Scientist: The target is a bacterial Hfq-related domain-containing protein: MTEFDTGLPSVRQVQTFIKDQQKIIIQLTTAETITGQVLWQDPQCLCVVDESNQSLLIWRQALIYIKPAP

The starting antibody Fv is: VH: QVQLQQSGPRLVRPSQTLSLTCAISGDSINSYNTAWNWIRQSPSRGLEWLGTTYDPDEDDNDYAVSVKSRITVNPDTSRNQFTLQLNSVTPEDTALYYCARNGGSIPLEYWGQGTLVTVSS VL: QSALTQPASVSGSPGQSITISCTGTSSDIGNNNFVSWYQQHPDKAPKVLLYYVNKRPSGVSSRFSGSKSGNTASLTISGLQAEDQADYHCSSNLKRLVLVFGGGTKLTVL

Predicted complex (target, then binder):
């Protein structure tokens, strides 16, 4: 099993968010929400720029869900 | 450190195919979150993006509308390089050609040295 | 359709601040934060100065700053130095990874 399976529907959906420059909302396990755009992803992380223009490196284990922002 | 080394002919006759190669060192063409670009520059048009290849296994290339019918960008994973083929060239294709790599968050972070290609009889 | 418009030239004296504009459509600039700036010295490849409107790569001087208002992105160079004399290009990465450039601005340091 490869560490990063780019064929997974979840990985492809995040890649679509990147290509479409989609603003998204992320629910974190800490109860925090992050609104921003995903710049890239790797096997363990998403790189997101939030509304304060801060770059966040978010580990996938900290995610509950991702949805498009209105 | 990532380096992009270009090679190819400097003179091409009209109606022929322009072929350029960009060899990659210090990185793999299969690296995550990278994209490999061809860009040209001329006095009349400035910088002009031509095309991008992302994942060699996905065959997911994007091309500029202005050249889409004539262009192919081919990754070569065994040689760690990628090529530009531009068919049916005219003198308007005379330009300084660059390859360039996106890395992580930073677009066009690394550039090749440039290849001036003249299209004339 | 989406050529980005830059002034052909700007000039300034050492120590001054100058601003270079880059104007497009709402899809190019107004609603798009994937805007970058490149510096190009004669006979050299472009070098990225700013990405995502105002983020600087490691090694780029804080004298370079970026902003966006409406459909116009701006590059500001403070404390102008002789070495800043170069061409400056803006770009916008559109959806589906289509990339467009401005026509370029020649900065002369007097």
């Amino acid at each position: 099993m490869t560490e990063f399976d780019t064929g997974l529907p979840s990985v492809r959906q995040v890649q679509t968010f990147i290509k479409d420059q989609q603003k998204i909302i992320i629910q974190l396990t800490t109860a925090e929400t992050i609104t921003g755009q995903v710049l890239w992803q790797d096997p363990q992380c998403l790189c997101v720029v939030d509304e304060s223009n801060q770059s966040l490196l978010i580990w996938r284990q900290a995610l509950i869900y991702i949805k498009p922002a209105p | 450190q990532v380096q992009l080394q270009q090679s190819g002919p400097r003179l091409v006759r009209p109606s022929q195919t322009l072929s350029l190669t960009c060899a990659i060192s210090g990185d793999s063409i299969n690296s995550y979150n990278t994209a490999w670009n061809w860009i040209r520059q001329s006095p009349s048009r400035g910088l002009e993006w031509l095309g991008t290849t992302y994942d060699p296994d996905e065959d997911d290339n994007d091309y500029a509308v202005s050249v889409k019918s004539r262009i192919t960008v081919n990754p070569d994973t065994s040689r760690n390089q990628f090529t530009l083929q531009l068919n049916s060239v005219t003198p308007e294709d005379t330009a300084l050609y660059y390859c360039a790599r996106n890395g992580g968050s930073i677009p066009l972070e690394y550039w090749g040295q440039g290849t001036l290609v003249t299209v004339s009889s | 359709q989406s050529a980005l418009t830059q002034p052909a030239s700007v000039s300034g004296s050492p120590g001054q601040s100058i601003t270079i504009s880059c104007t497009g459509t709402s899809s190019d600039i107004g609603n798009n934060n994937f805007v970058s700036w490149y510096q190009q010295h004669p006979d050299k490849a472009p070098k990225v100065l700013l990405y995502y409107v105002n983020k600087r790569p490691s090694g780029v001087s804080s004298r370079f700053s970026g902003s966006k208002s409406g459909n116009t992105a701006s590059l500001t160079i403070s404390g102008l130095q002789a070495e800043d004399q170069a061409d400056y290009h803006c770009s916008s990465n559109l959806k589906r990874l289509v990339l467009v450039f401005g026509g370029g601005t020649k900065l002369t340091v007097l």

None of these binders has been made or assayed, so every structure and effect on binding is a prediction.

Numbering each chain sequentially, what does E to D at heavy position 58 do?

Colleague: The mutant is predicted to bind about as well as the start, which remains our reference. The shorter CDR-H2 side chain loses its salt bridge to target R12, and light K95 leaves target D20, so neither contact seems essential.

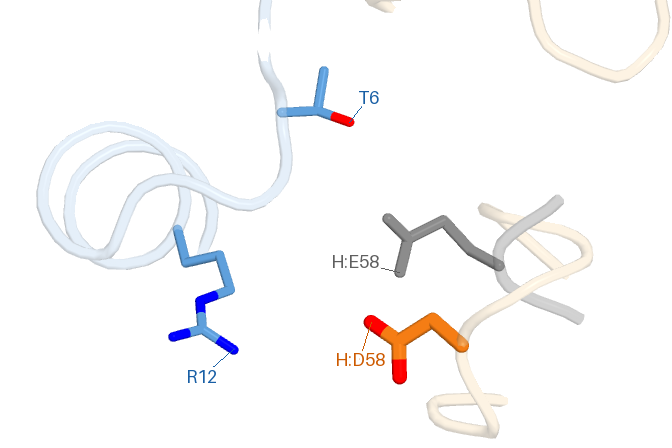
Heavy E to D at position 58, old side chain gray and new orange, with target T6 and R12 in blue. In every panel, a dashed line is a polar contact in that particular model; some don't hold up in repeat predictions, and the text doesn't count them.

Scientist: What about S to T at heavy 105, N to D at light 32 and N to G at light 33?

Colleague: That combination is predicted to bind worse. Heavy S105 hydrogen-bonds to target W40, while the two asparagines graze target Q21 and Q37. The mutant cannot be placed reliably, and no single mutation can be blamed.

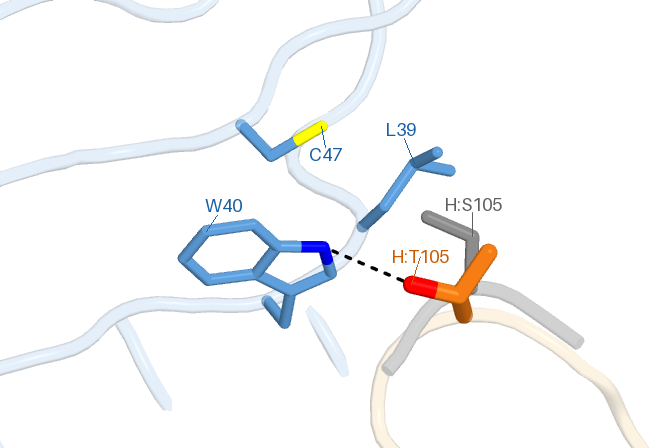
Heavy S to T at position 105, with target L39, W40 and C47.

Scientist: And K to L at light 95, in CDR-L3?

Colleague: It is predicted to bind far more weakly. The lysine rests against target D20, but the leucine mutant has no dependable arrangement. Since that contact seems dispensable in the heavy D58 mutant, it hardly explains the drop.

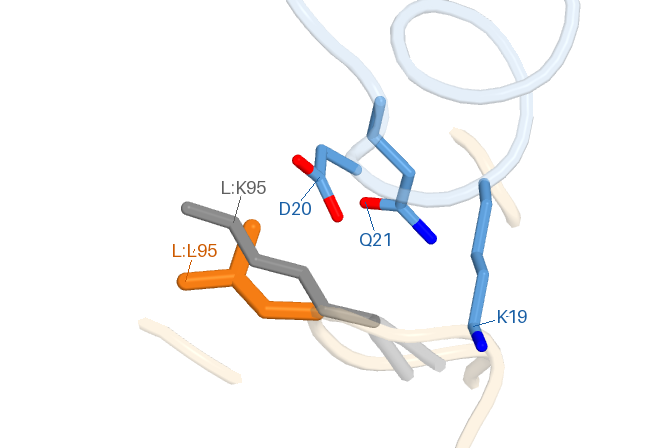
Light K to L at position 95, with target K19, D20 and Q21.

Scientist: How does F to L at light 34 fare?

Colleague: Predicted binding is far worse. This CDR-L1 ring lies against target Q21, Q37 and L39. Leucine may be unable to replace its broad, flat surface, though the mutant's own contacts are uncertain.

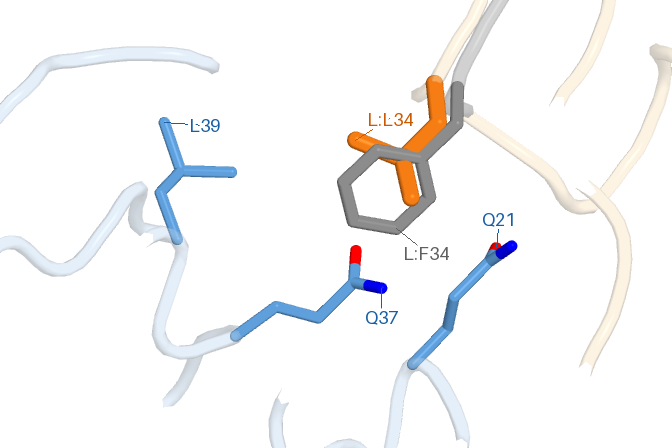
Light F to L at position 34, with target Q21, Q37 and L39.

Scientist: And K to V at light 55, in CDR-L2?

Colleague: This mutant is predicted to bind more weakly. Lysine lies along target V49 and hydrogen-bonds to the backbone of target N53. Valine may be too short here, but its placement is unclear.

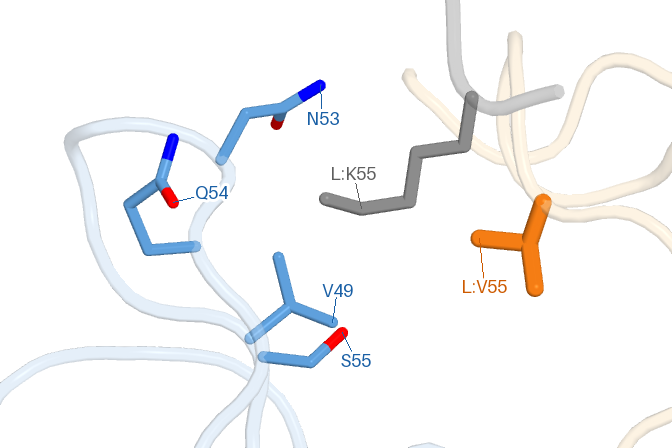
Light K to V at position 55, with target V49, N53 and S55.

Scientist: Suppose we combine D to Q at heavy 60, S to E at heavy 105 and K to L at light 55?

Colleague: The result is predicted to bind better and becomes the reference. Heavy E105 trades serine's bond to target W40 for packing against target L39 and C47 and a hydrogen bond to target S55, plausibly through its longer reach. Light L55 sits against target V49 and N53 without lysine's hydrogen bond. The salt bridges from heavy 60 to target K19 and heavy E58 to target R12 disappear, as does light N54's bond to target N53. The credit belongs to the set.

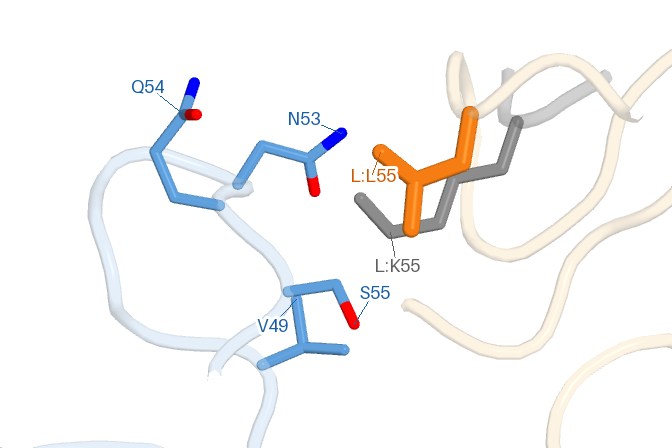
Light K to L at position 55, with target V49, N53 and S55.

Scientist: What does G to P at heavy 104 do?

Colleague: It is predicted to bind more tightly and is carried forward. Glycine only brushes target W40, whereas proline packs against the indole and may also stiffen CDR-H3. Light R96 gains packing with target I18 and K19, and light N54 regains its bond to target N53. Light L94 and K95 lose contacts with target Q21 and D20, respectively.

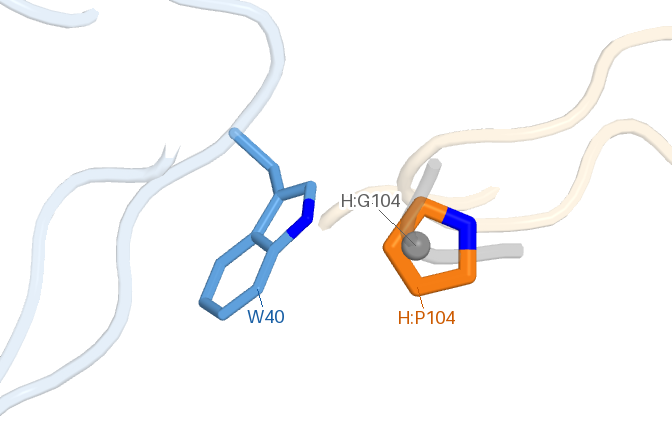
Heavy G to P at position 104, with target W40.

Scientist: And N to S at light 32?

Colleague: Binding is predicted to be worse. Both residues scarcely reach target Q21, but light R96 loses its backbone hydrogen bond to that glutamine, suggesting an indirect cost.

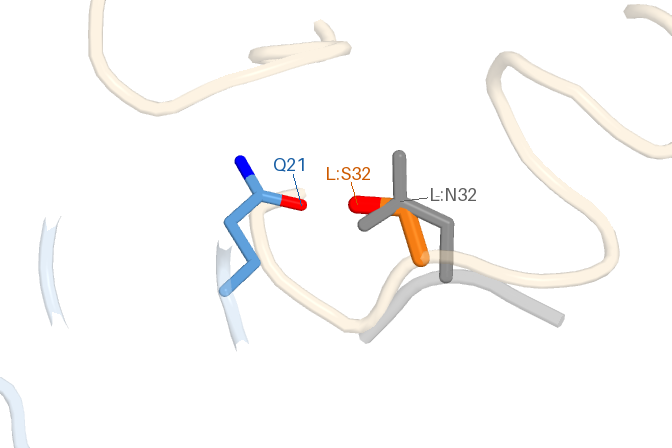
Light N to S at position 32, with target Q21.

Scientist: What about E to K at heavy 105, L to H at light 55 and K to D at light 95?

Colleague: This mutant is predicted to bind far worse. In the reference, heavy E105 contacts target L39, W40 and S55, while the two light residues only skim the surface. Either charge reversal could matter, but there is no trustworthy complex to interpret.

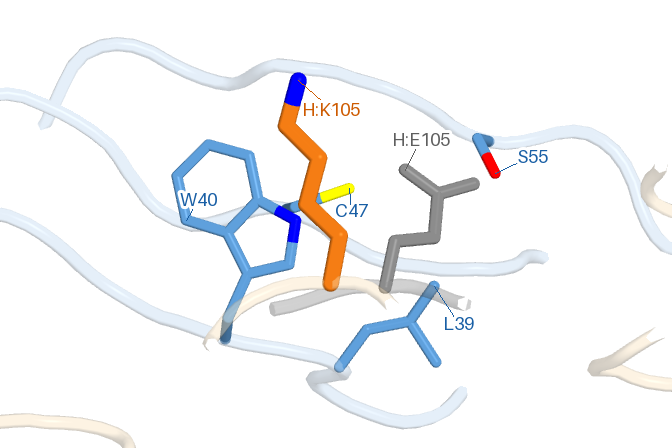
Heavy E to K at position 105, with target L39, W40, C47 and S55.

Scientist: And Y to I at heavy 32, in CDR-H1?

Colleague: Predicted binding is essentially unchanged, so tyrosine stays. Both side chains lean on target F4, suggesting that this hydrophobic contact needs no aromatic partner.

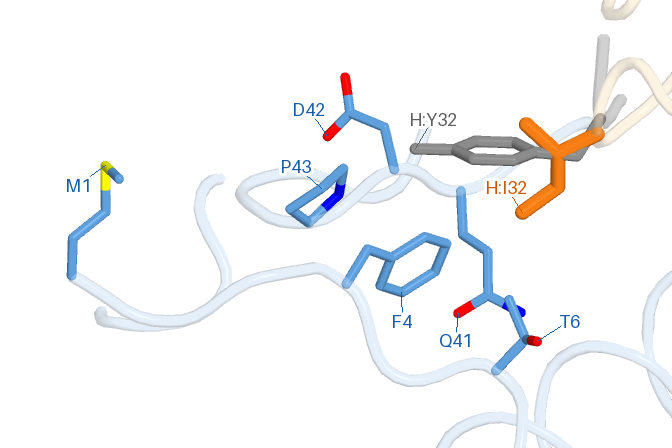
Heavy Y to I at position 32, with target F4, T6 and P43.

Scientist: How about Y to T at heavy 32, F to N at light 34 and N to Q at light 54?

Colleague: That one is predicted to bind far more weakly. The original residues meet target F4, the patch around target L39, and target N53, respectively. The new contacts are unresolved. Losing the light F34 ring is a plausible cause, given the leucine result, but is not isolated here.

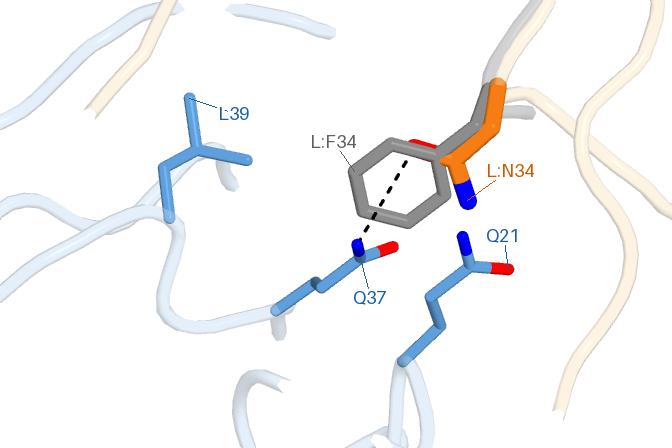
Light F to N at position 34, with target Q21, Q37 and L39.

Scientist: What does L to Y at light 97 do?

Colleague: The mutant is predicted to bind better, making it the reference. Neither residue holds a steady contact with the target. However, neighbouring light R96 gains packing against target L39, and heavy E58 recovers its salt bridge to target R12. Tyrosine may help by positioning CDR-L3.

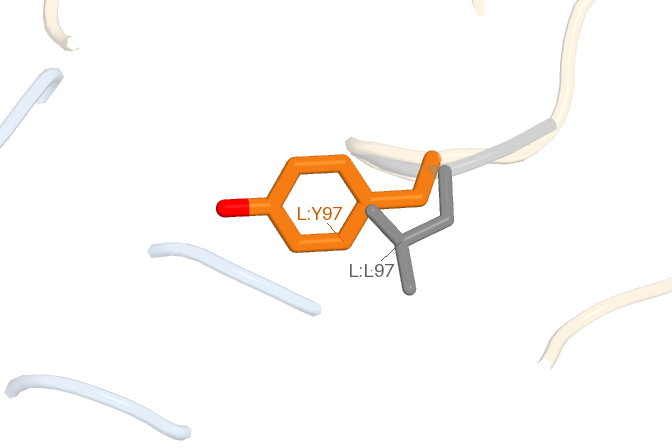
Light L to Y at position 97, with no target residue near enough to draw.

Scientist: And S to T at heavy 31, E to L at heavy 58 and L to R at light 55?

Colleague: It is predicted to bind about equally well, and the reference stands. Light R55 keeps the packing against target V49 and adds hydrogen bonds to target N53 and S55. Losses may offset this: heavy 58 releases target R12, heavy Q60 loses a bond to target K19, and light Y52 loses some contact with target Q37 and N53. Heavy 31 makes no lasting contact either way.

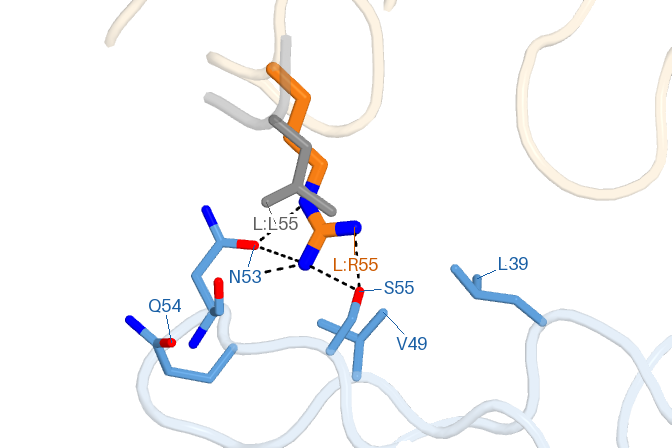
Light L to R at position 55, with target V49, N53 and S55.

Scientist: What about F to H at light 34?

Colleague: With histidine, the Fv is predicted to bind worse. It still meets target Q21 and hydrogen-bonds to target Q37, but light Y52 loses its own bond there. Light 34 and R96 both stop packing against target L39, although light Y52 starts. A smaller, polar ring probably suits that leucine less well.

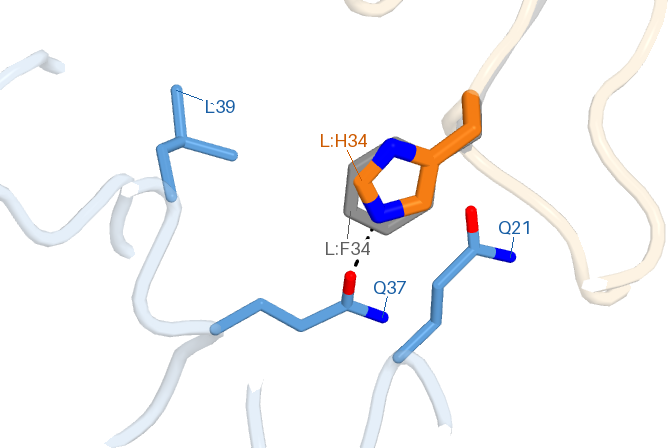
Light F to H at position 34, with target Q21, Q37 and L39.

Scientist: And P to A at heavy 104?

Colleague: Predicted binding is much the same, so proline stays. Alanine also rests on target W40, and light Y52 gains packing with target L39. A small nonpolar contact may therefore matter more than proline's rigidity.

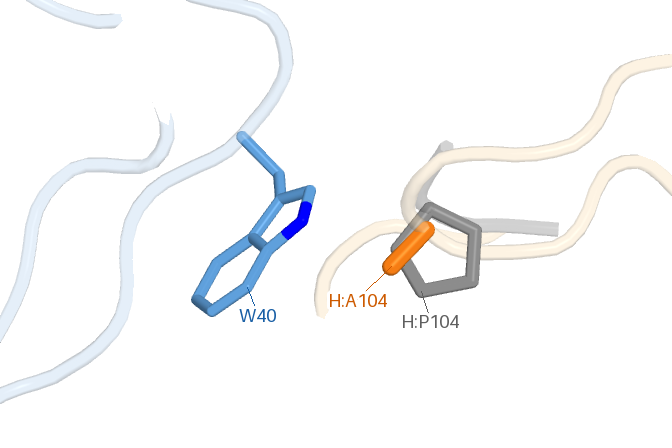
Heavy P to A at position 104, with target W40.

Scientist: What about P to M at heavy 104, F to Y at light 34 and R to Q at light 96?

Colleague: This combination is predicted to bind more weakly. Heavy M104 and light Y34 keep their predecessors' partners. Light Q96 retains target I18, K19 and Q21 but loses arginine's packing and hydrogen bond with target L39, which light Y52 now touches. Heavy N33 loses packing with target W40, and heavy Q60 its bond to target K19. Glutamine's shorter reach may contribute, as may the added bulk elsewhere.

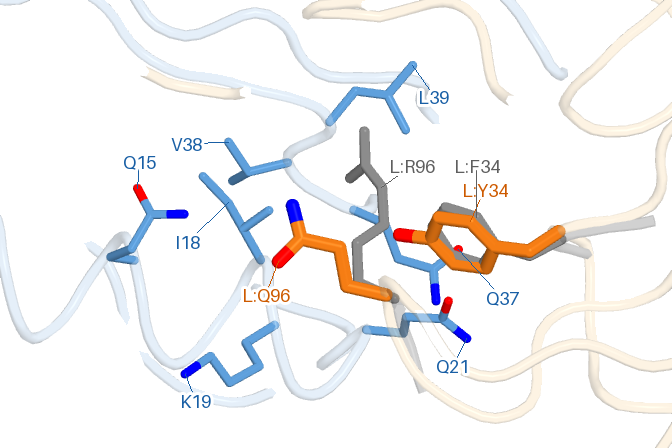
Light R to Q at position 96 and F to Y at position 34, with target I18, K19, Q21, Q37 and L39.

Scientist: Which design comes out best overall?

Colleague: The one carrying heavy Q60, P104 and E105 with light L55 and Y97, which is predicted to bind far better than the start, with a confidently modelled interface: VH: QVQLQQSGPRLVRPSQTLSLTCAISGDSINSYNTAWNWIRQSPSRGLEWLGTTYDPDEDQNDYAVSVKSRITVNPDTSRNQFTLQLNSVTPEDTALYYCARNGPEIPLEYWGQGTLVTVSS VL: QSALTQPASVSGSPGQSITISCTGTSSDIGNNNFVSWYQQHPDKAPKVLLYYVNLRPSGVSSRFSGSKSGNTASLTISGLQAEDQADYHCSSNLKRYVLVFGGGTKLTVL

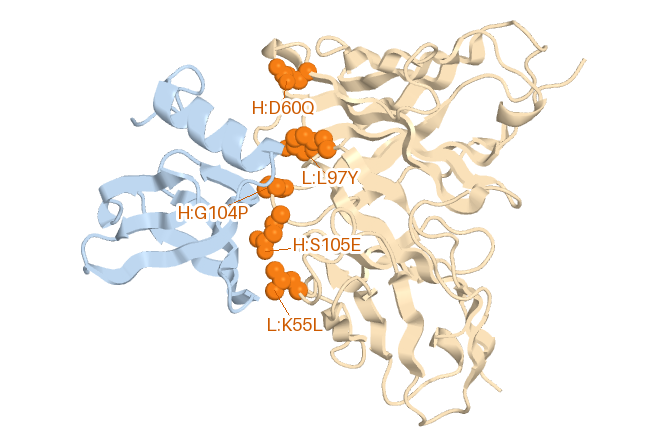
The final complex, target pale blue and binder pale orange, with side chains that differ from the start as orange spheres.

Scientist: So what does this target want?

Colleague: The predictions favor covering target L39 and W40, with hydrogen bonds around them. That means phenylalanine at light 34, a small nonpolar residue at heavy 104 and, indirectly, tyrosine at light 97. The long side chains of heavy E105 and light R96 also appear suitable, though their evidence comes from combinations. Heavy 32 accepts isoleucine, and the heavy E58 salt bridge seems optional. The predictions disfavor smaller residues at light 34, glycine at heavy 104, valine at light 55, leucine at light 95 and serine at light 32, so even a residue with little contact can be costly to replace.